The target was the tRNA threonylcarbamoyladenosine biosynthesis protein TsaE, from unclassified candidate division Zixibacteria.

Target sequence: MNRISHSEKDTFDFGHDFASRLSANDFIGLYGELGAGKTAFTRGLCRGLGCLVEAHSPTYNIVNIYPGRIEVVHIDLYRIENDLDEIGWTDLIDSGRVVIVEWAEKAKKELPNKRFDVFFAVIDENQRQIRIEQINDFGN

Starting minibinder sequence: QLSEEEKKIEKFSKENQDLMKEYLKAAIEIAKEGGKKKADPKVVEKYKKLYNELFEKFEKAMQ

In silico complex, binder last:
């Protein structure tokens, strides 16, 4: 799935539309530079999942939990350096939540084999490329 | 373009990695148990202690 976004609202709407493909226990990794639209996409995604509050960038909190029809755990690893210890992603995912991780490359050794990866690239001042890949790697 | 605030946050983050990682682990543990109301009280206490320590250090660093 691949789109060109022309505004922050367009990025929000894309996240909202994408929510219809998600269920409890889904994991979404977000990849891209600062200002590429990850938080706006997450806001839309959370609205589409029925969150009761507006999602916002986790500054020094690192983790936000949004109540709603499906509870969302929103994690931002931007400020976490490499060599992250075992976190237990599998246990968190199997708890009936949707998990969204910004800067997911910092946790790549522990990412679930079944997930969505969303890549954000800046094209110009107003345009972003957003690409969604579904990962279903059940390798040995 | 931004600025003194972002530089302070970056410095704070680099200086407090162990604390931030412990806080992340505690927050995830609470989330696994269905939130603060449902989680083991000992886990909630550890989370609150880590959160308060991180907040106090952050507020001091941003002054």
């Amino acid at each position: 799935m691949n789109r060109i976004s022309h505004s922050e609202k367009d990025t929000f709407d894309f996240g909202h539309d994408f929510a219809s493909r998600l269920s409890a226990n889904d994991f979404i990794g977000l990849y891209g530079e600062l200002g590429a639209g990850k938080t706006a996409f997450t806001r839309g995604l959370c609205r589409g999942l029925g969150c009761l509050v507006e999602a916002h960038s986790p500054t020094y909190n690192i983790v936000n939990i949004y109540p709603g029809r499906i509870e969302v755990v929103h994690i931002d690893l931007y400020r976490i350096e490499n060599d992250l210890d075992e976190i237990g992603w599998t246990d968190l995912i199997d708890s009936g939540r949707v998990v969204i991780v910004e800067w997911a490359e910092k946790a790549k050794k522990e990412l679930p084999n079944k997930r969505f990866d969303v890549f954000f690239a800046v094209i110009d001042e107003n345009q972003r490329q957003i690409r969604i890949e579904q990962i279903n790697d059940f390798g040995n | 373009q931004l600025s003194e605030e972002e530089k302070k946050i970056e410095k704070f983050s680099k200086e407090n990695q162990d604390l931030m990682k412990e806080y992340l682990k505690a927050a995830i543990e609470i989330a696994k148990e269905g939130g603060k109301k449902k989680a083991d009280p000992k886990v909630v206490e550890k989370y609150k202690k880590l959160y308060n320590e991180l907040f106090e250090k952050f507020e001091k660093a941003m002054q």

All structures and binding outcomes described here were predicted by a model, not measured.

## Trial 1

M20->R + F55->A replaced binder M20, which lay against target I62, R79 and I80, and binder F55, which touched target Y60. The predicted effect was negative. The model could not place the variant reliably, possibly because nonpolar contacts were removed from both binder helices at once.

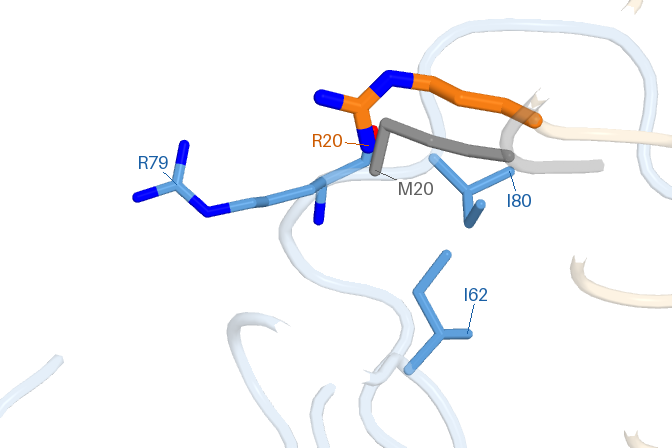
M20->R near target I62, R79 and I80, with the old side chain gray, the new one orange and target residues blue. In every panel, a dashed line is a polar contact in that particular model; the text goes by what most predictions agree on, which may be fewer bonds.

## Trial 2

In E6->R + F58->Y, the glutamate had no stable partner and the phenylalanine rested on target Y60. The variant was a poorer predicted binder. Its placement was uncertain, so contacts offered no explanation.

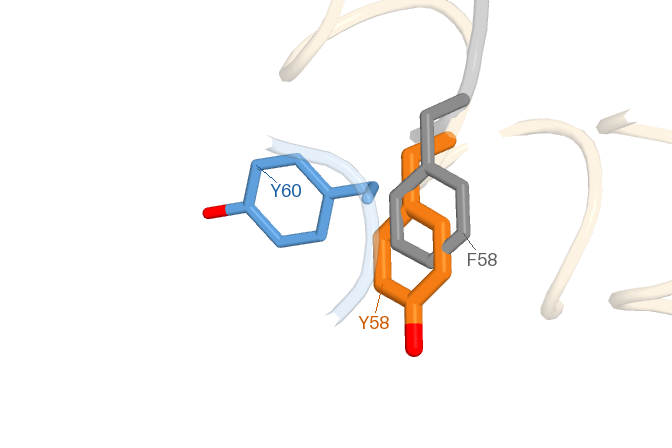
F58->Y beside target Y60.

## Trial 3

E10->D + K25->P changed first-helix residues that grazed the target, E10 at R79 and K25 at D85 and E86. The pair was computed to be unfavorable. No dependable pose emerged; proline, which interrupts helical hydrogen bonding, may have distorted the helix.

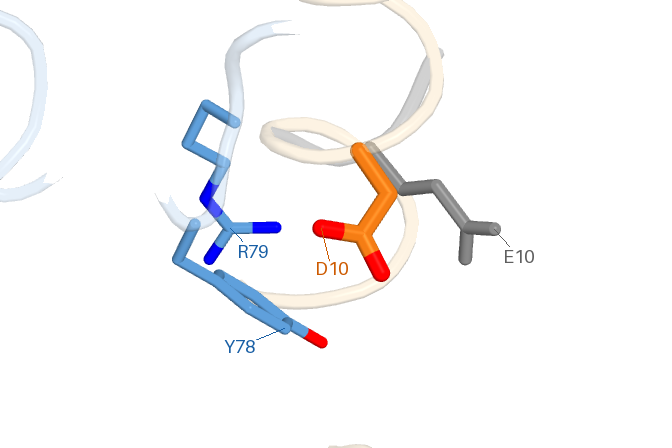
E10->D overlaid on the parent's pose, near target Y78 and R79.

## Trial 4

E6->D + I28->M shortened the unengaged glutamate and replaced an isoleucine nestled among target I75, I87, W89 and L92. By the model, binding became less likely. The pose was unresolved, and flexible methionine may have suited this hydrophobic patch less than a branched side chain.

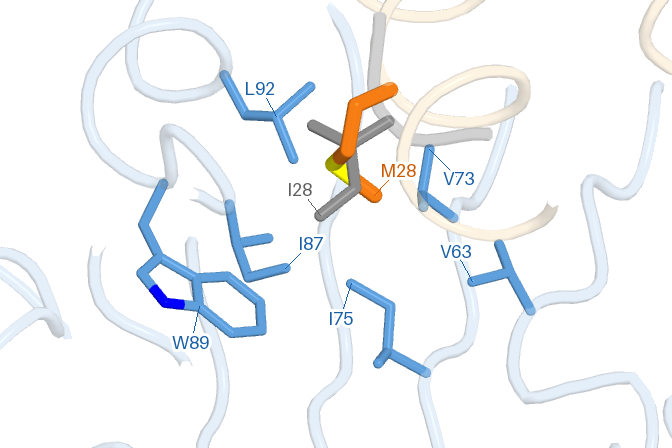
I28->M among target V63, V73, I75, I87, W89 and L92.

## Trial 5

S13->D + K25->R altered a serine contacting target R79 and a lysine skimming target D85 and E86. The predicted effect was about neutral, and the parent sequence was retained. Binder D13 formed a salt bridge with target R79, while binder R25 brushed target D85 and I87. Binder I28 lost target W89, perhaps offsetting any gain.

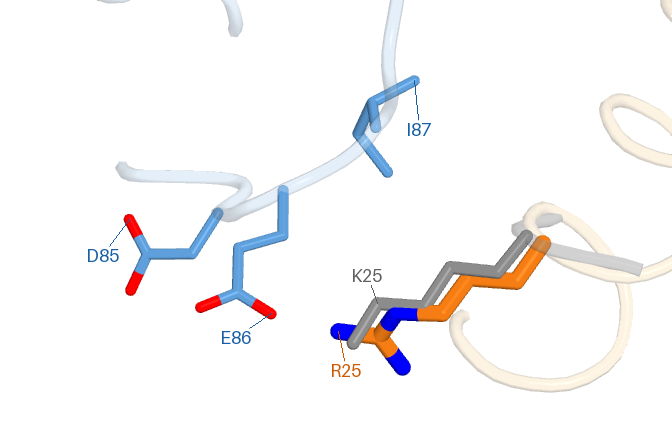
K25->R near target D85, E86 and I87.

## Trial 6

E6->D + L24->H changed the unengaged glutamate and a leucine touching target L84. The result was a poorer predicted binder. It had no reliable placement, possibly because polar histidine fitted badly in nonpolar surroundings.

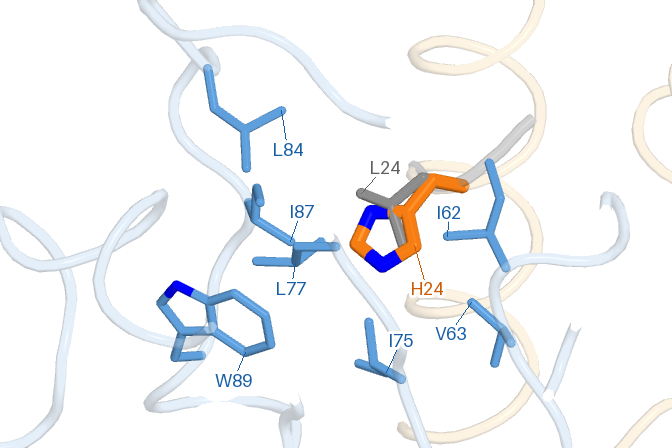
L24->H overlaid on the parent's pose, near target V63, L84 and I87.

## Trial 7

A31->L + K36->L replaced an alanine whose backbone hydrogen-bonded to target R97 and a loop lysine without lasting contacts. The pair was computed to be favorable, and the variant became the parent sequence. Binder L31 kept the backbone bond and added side-chain contacts with target I65, V73, L92 and R97, whereas binder L36 stayed unengaged. Filling this largely hydrophobic patch plausibly outweighed lost contacts with target V63, I75 and L84, although neither mutation was tested alone.

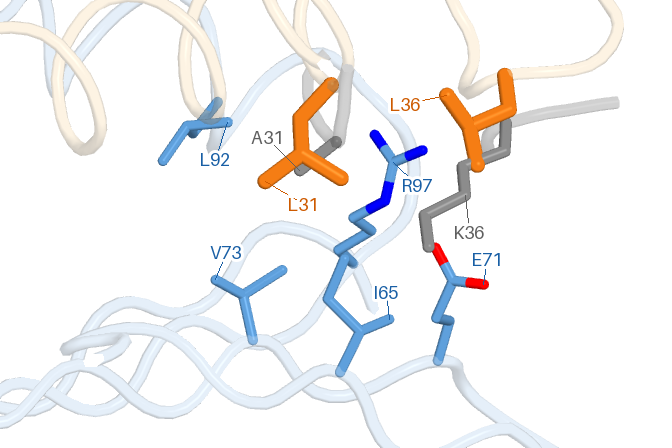
A31->L + K36->L with target I65, E71, V73, L92 and R97.

## Trial 8

S13->T + F55->R changed residues touching target R79 and Y60, respectively. Predicted binding was essentially unchanged, and the parent sequence stayed. Both replacements kept their partners, which may explain the tolerance; added contacts with target V63 and N61 brought no evident benefit.

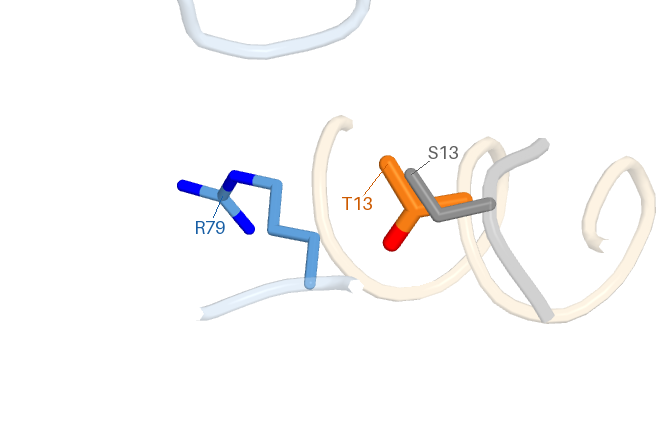
S13->T beside target R79.

## Trial 9

M20->R + Y51->N replaced the methionine against target I62, R79 and I80 and a second-helix tyrosine that only brushed target Y60. The variant was a far better predicted binder and became the parent sequence.

The pose shifted. Binder R20 hydrogen-bonded to the backbone of target Y60, and binder N51 to target Y60 and N64. Binder I9 gained target T59 and Y78, and binder Y23 gained a hydrogen bond to target N61, while binder Q17 lost its bonds to the backbone of target R79 and E81. The new polar network probably supported the shift. Since M20->R also appeared in the unfavorable first trial, its value seemed to depend on the surrounding sequence.

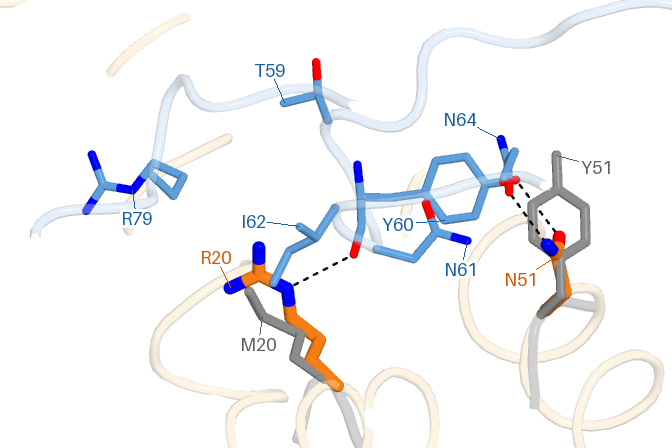
M20->R + Y51->N, with the old binder overlaid on the new pose, near target Y60, I62, N64 and R79.

## Trial 10

In I28->L + L36->D, the isoleucine touched target E86 and I87, and the loop leucine now lay on target I65 and P67, its backbone bonded to target E71. The predicted effect was strongly negative. Binder L28 kept only target I87, binder D36 lost target I65, and binder R20 came close to the like-charged target R79. Reduced packing and repulsion may both have contributed.

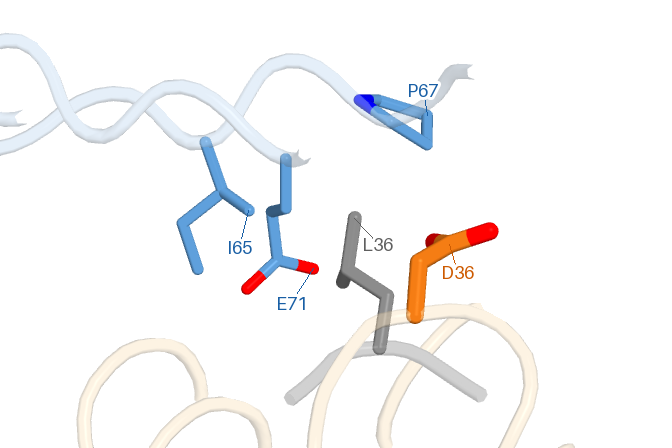
L36->D with target I65, P67 and E71.

## Trial 11

R20->L + L31->M replaced the arginine bonded to target Y60 and the leucine against target I65, V73 and L92. The variant was much less likely to bind, by the model. No trustworthy pose was found, but leucine cannot make arginine's side-chain hydrogen bond, a plausible cost.

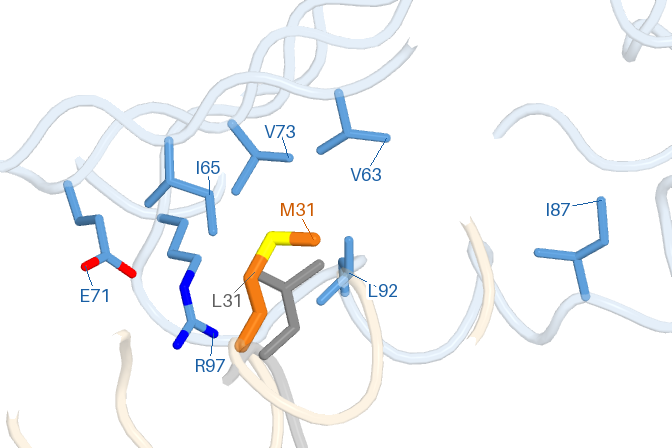
L31->M near target I65, V73, L92 and R97.

## Trial 12

E10->M + Y47->R changed a glutamate touching target R79 and a tyrosine that covered target I65 and hydrogen-bonded to its backbone. The pair was computed to be highly unfavorable. Binder M10 still met target R79, but binder R47 scarcely reached target I65, and binder Y23 lost contacts with target V63 and N64. The hold on this target strand had probably loosened.

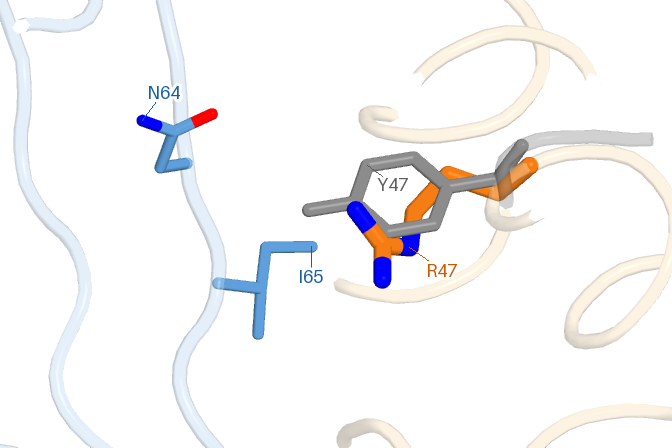
Y47->R beside target N64 and I65.

## Trial 13

L2->M + S13->I altered an unengaged leucine near the N-terminus and a serine now only grazing target R79. The predicted effect was positive, and both mutations entered the parent sequence. Binder M2 found no stable partner, while binder I13 settled against target R79, perhaps exploiting the nonpolar stretch of the arginine side chain.

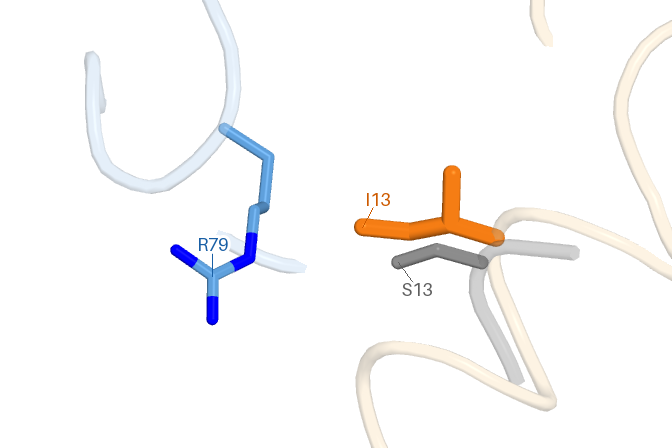
S13->I beside target R79.

## Trial 14

E10->S + I28->V replaced a glutamate by now salt-bridged to target R79 and the isoleucine on target E86 and I87. This gave a better predicted binder, which became the parent sequence. Binder S10 hydrogen-bonded to target R79, and binder V28 contacted target I87 and G88. Binder L24 gained target I87, and binder K32 formed a salt bridge with target D91. The smaller side chains may have let the first helix seat more closely.

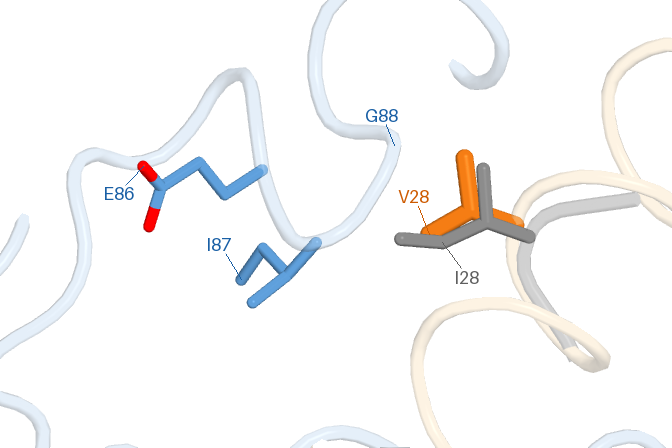
I28->V with target E86, I87 and G88.

## Trial 15

S10->K + K32->A changed the serine bonded to target R79 and the lysine paired with target D91. The model rated binding as less likely. Binder K10 put a positive charge beside target R79, and binder A32 could not form the salt bridge, suggesting an electrostatic cost at both sites.

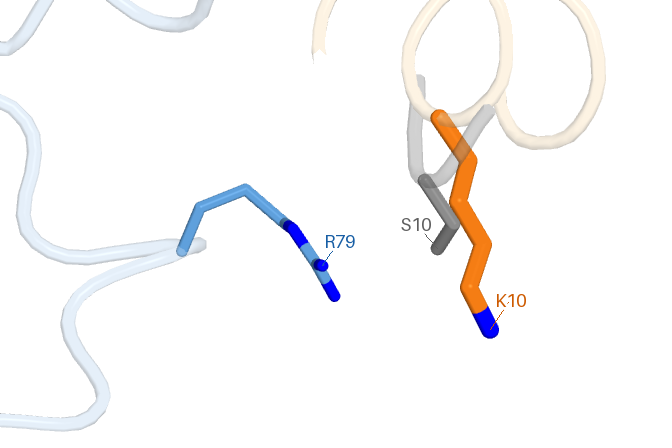
S10->K beside target R79.

## Trial 16

V28->S + L54->W replaced the valine on target I87 and G88 and a leucine on target Y60. The predicted effect was large and negative. The model did not settle on a pose; serine may have offered too little nonpolar surface, or tryptophan too much bulk.

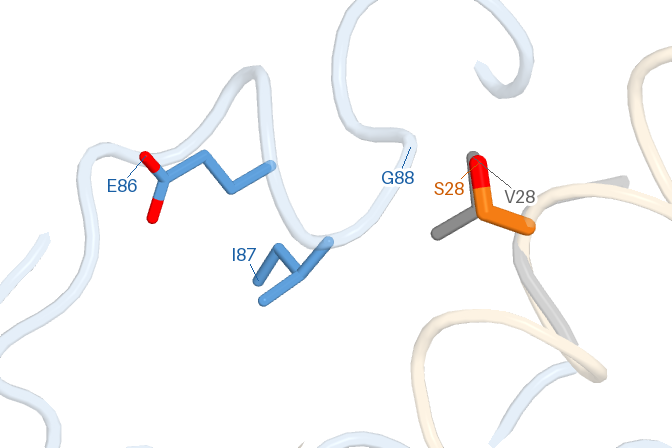
V28->S overlaid on the parent's pose, near target E86, I87 and G88.

## Trial 17

In E6->R + L24->K, the glutamate now hydrogen-bonded to target Y78, and the leucine contacted target V63 and I87. The variant was a far poorer predicted binder. Binder R6 kept the hydrogen bond, whereas binder K24 traded both hydrophobic partners for a salt bridge with target E86, apparently an inadequate exchange.

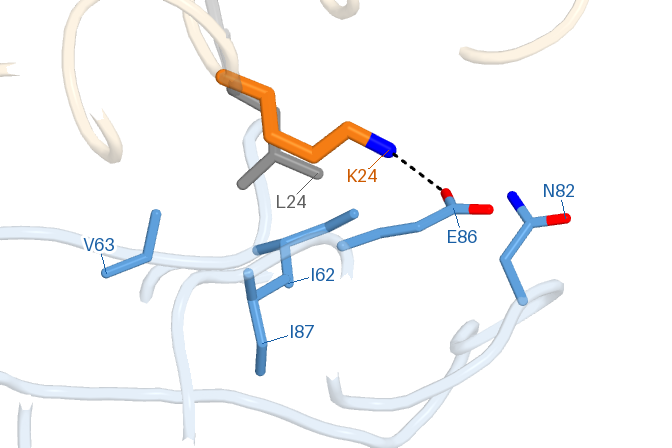
L24->K near target V63, E86 and I87.

## Trial 18

R20->E + L31->N changed the arginine bonded to the backbone of target Y60 and the leucine on target I65 and L92. Together they were computed to be strongly unfavorable. Binder E20 paired with target R79 instead, and binder N31 hydrogen-bonded to the backbone of target L92 but lost target I65. Binder S10 and Y23 also lost hydrogen bonds. The new polar contacts seemingly could not replace those surrendered.

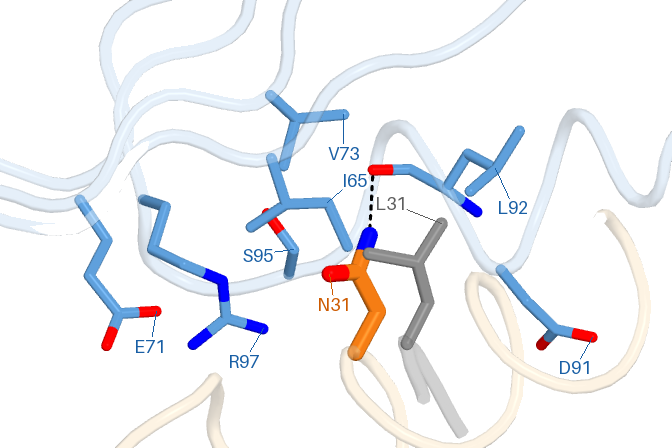
L31->N near target I65, V73, L92 and R97.

## Final design

The best design came from trial 14 and was a far better predicted binder than the start, with a confidently modelled interface. It carried L2->M + E10->S + S13->I + M20->R + I28->V + A31->L + K36->L + Y51->N.

Final sequence: QMSEEEKKISKFIKENQDLRKEYLKAAVEILKEGGLKKADPKVVEKYKKLNNELFEKFEKAMQ

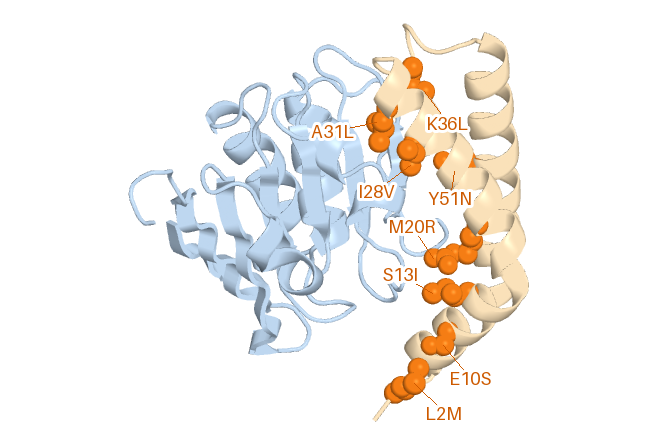
The final complex, with the target pale blue, the binder pale orange and side chains differing from the start as orange spheres.

## What the predictions favored

Because mutations came in pairs, preferences at single positions remained inferences. Along target Y60 to I65, the predictions favored hydrogen bonds from binder R20, Y23, Y47 and N51, with binder F12, L54, F55 and F58 surrounding target Y60, although position 55 tolerated arginine. Against target V63, I65, P67, I87 and L92, they favored branched nonpolar side chains: leucine at binder positions 24, 31 and 36, and valine at 28. Target R79 was best matched by a small polar residue at binder position 10 and isoleucine at 13, and target D91 by binder K32.

The predictions disfavored variants with polar or charged replacements for binder L24, V28, L31 or L36, even when these made new salt bridges or hydrogen bonds. They also argued against proline in the first helix, lysine at binder position 10, and giving up the bonds from binder R20 and Y47 to the target backbone.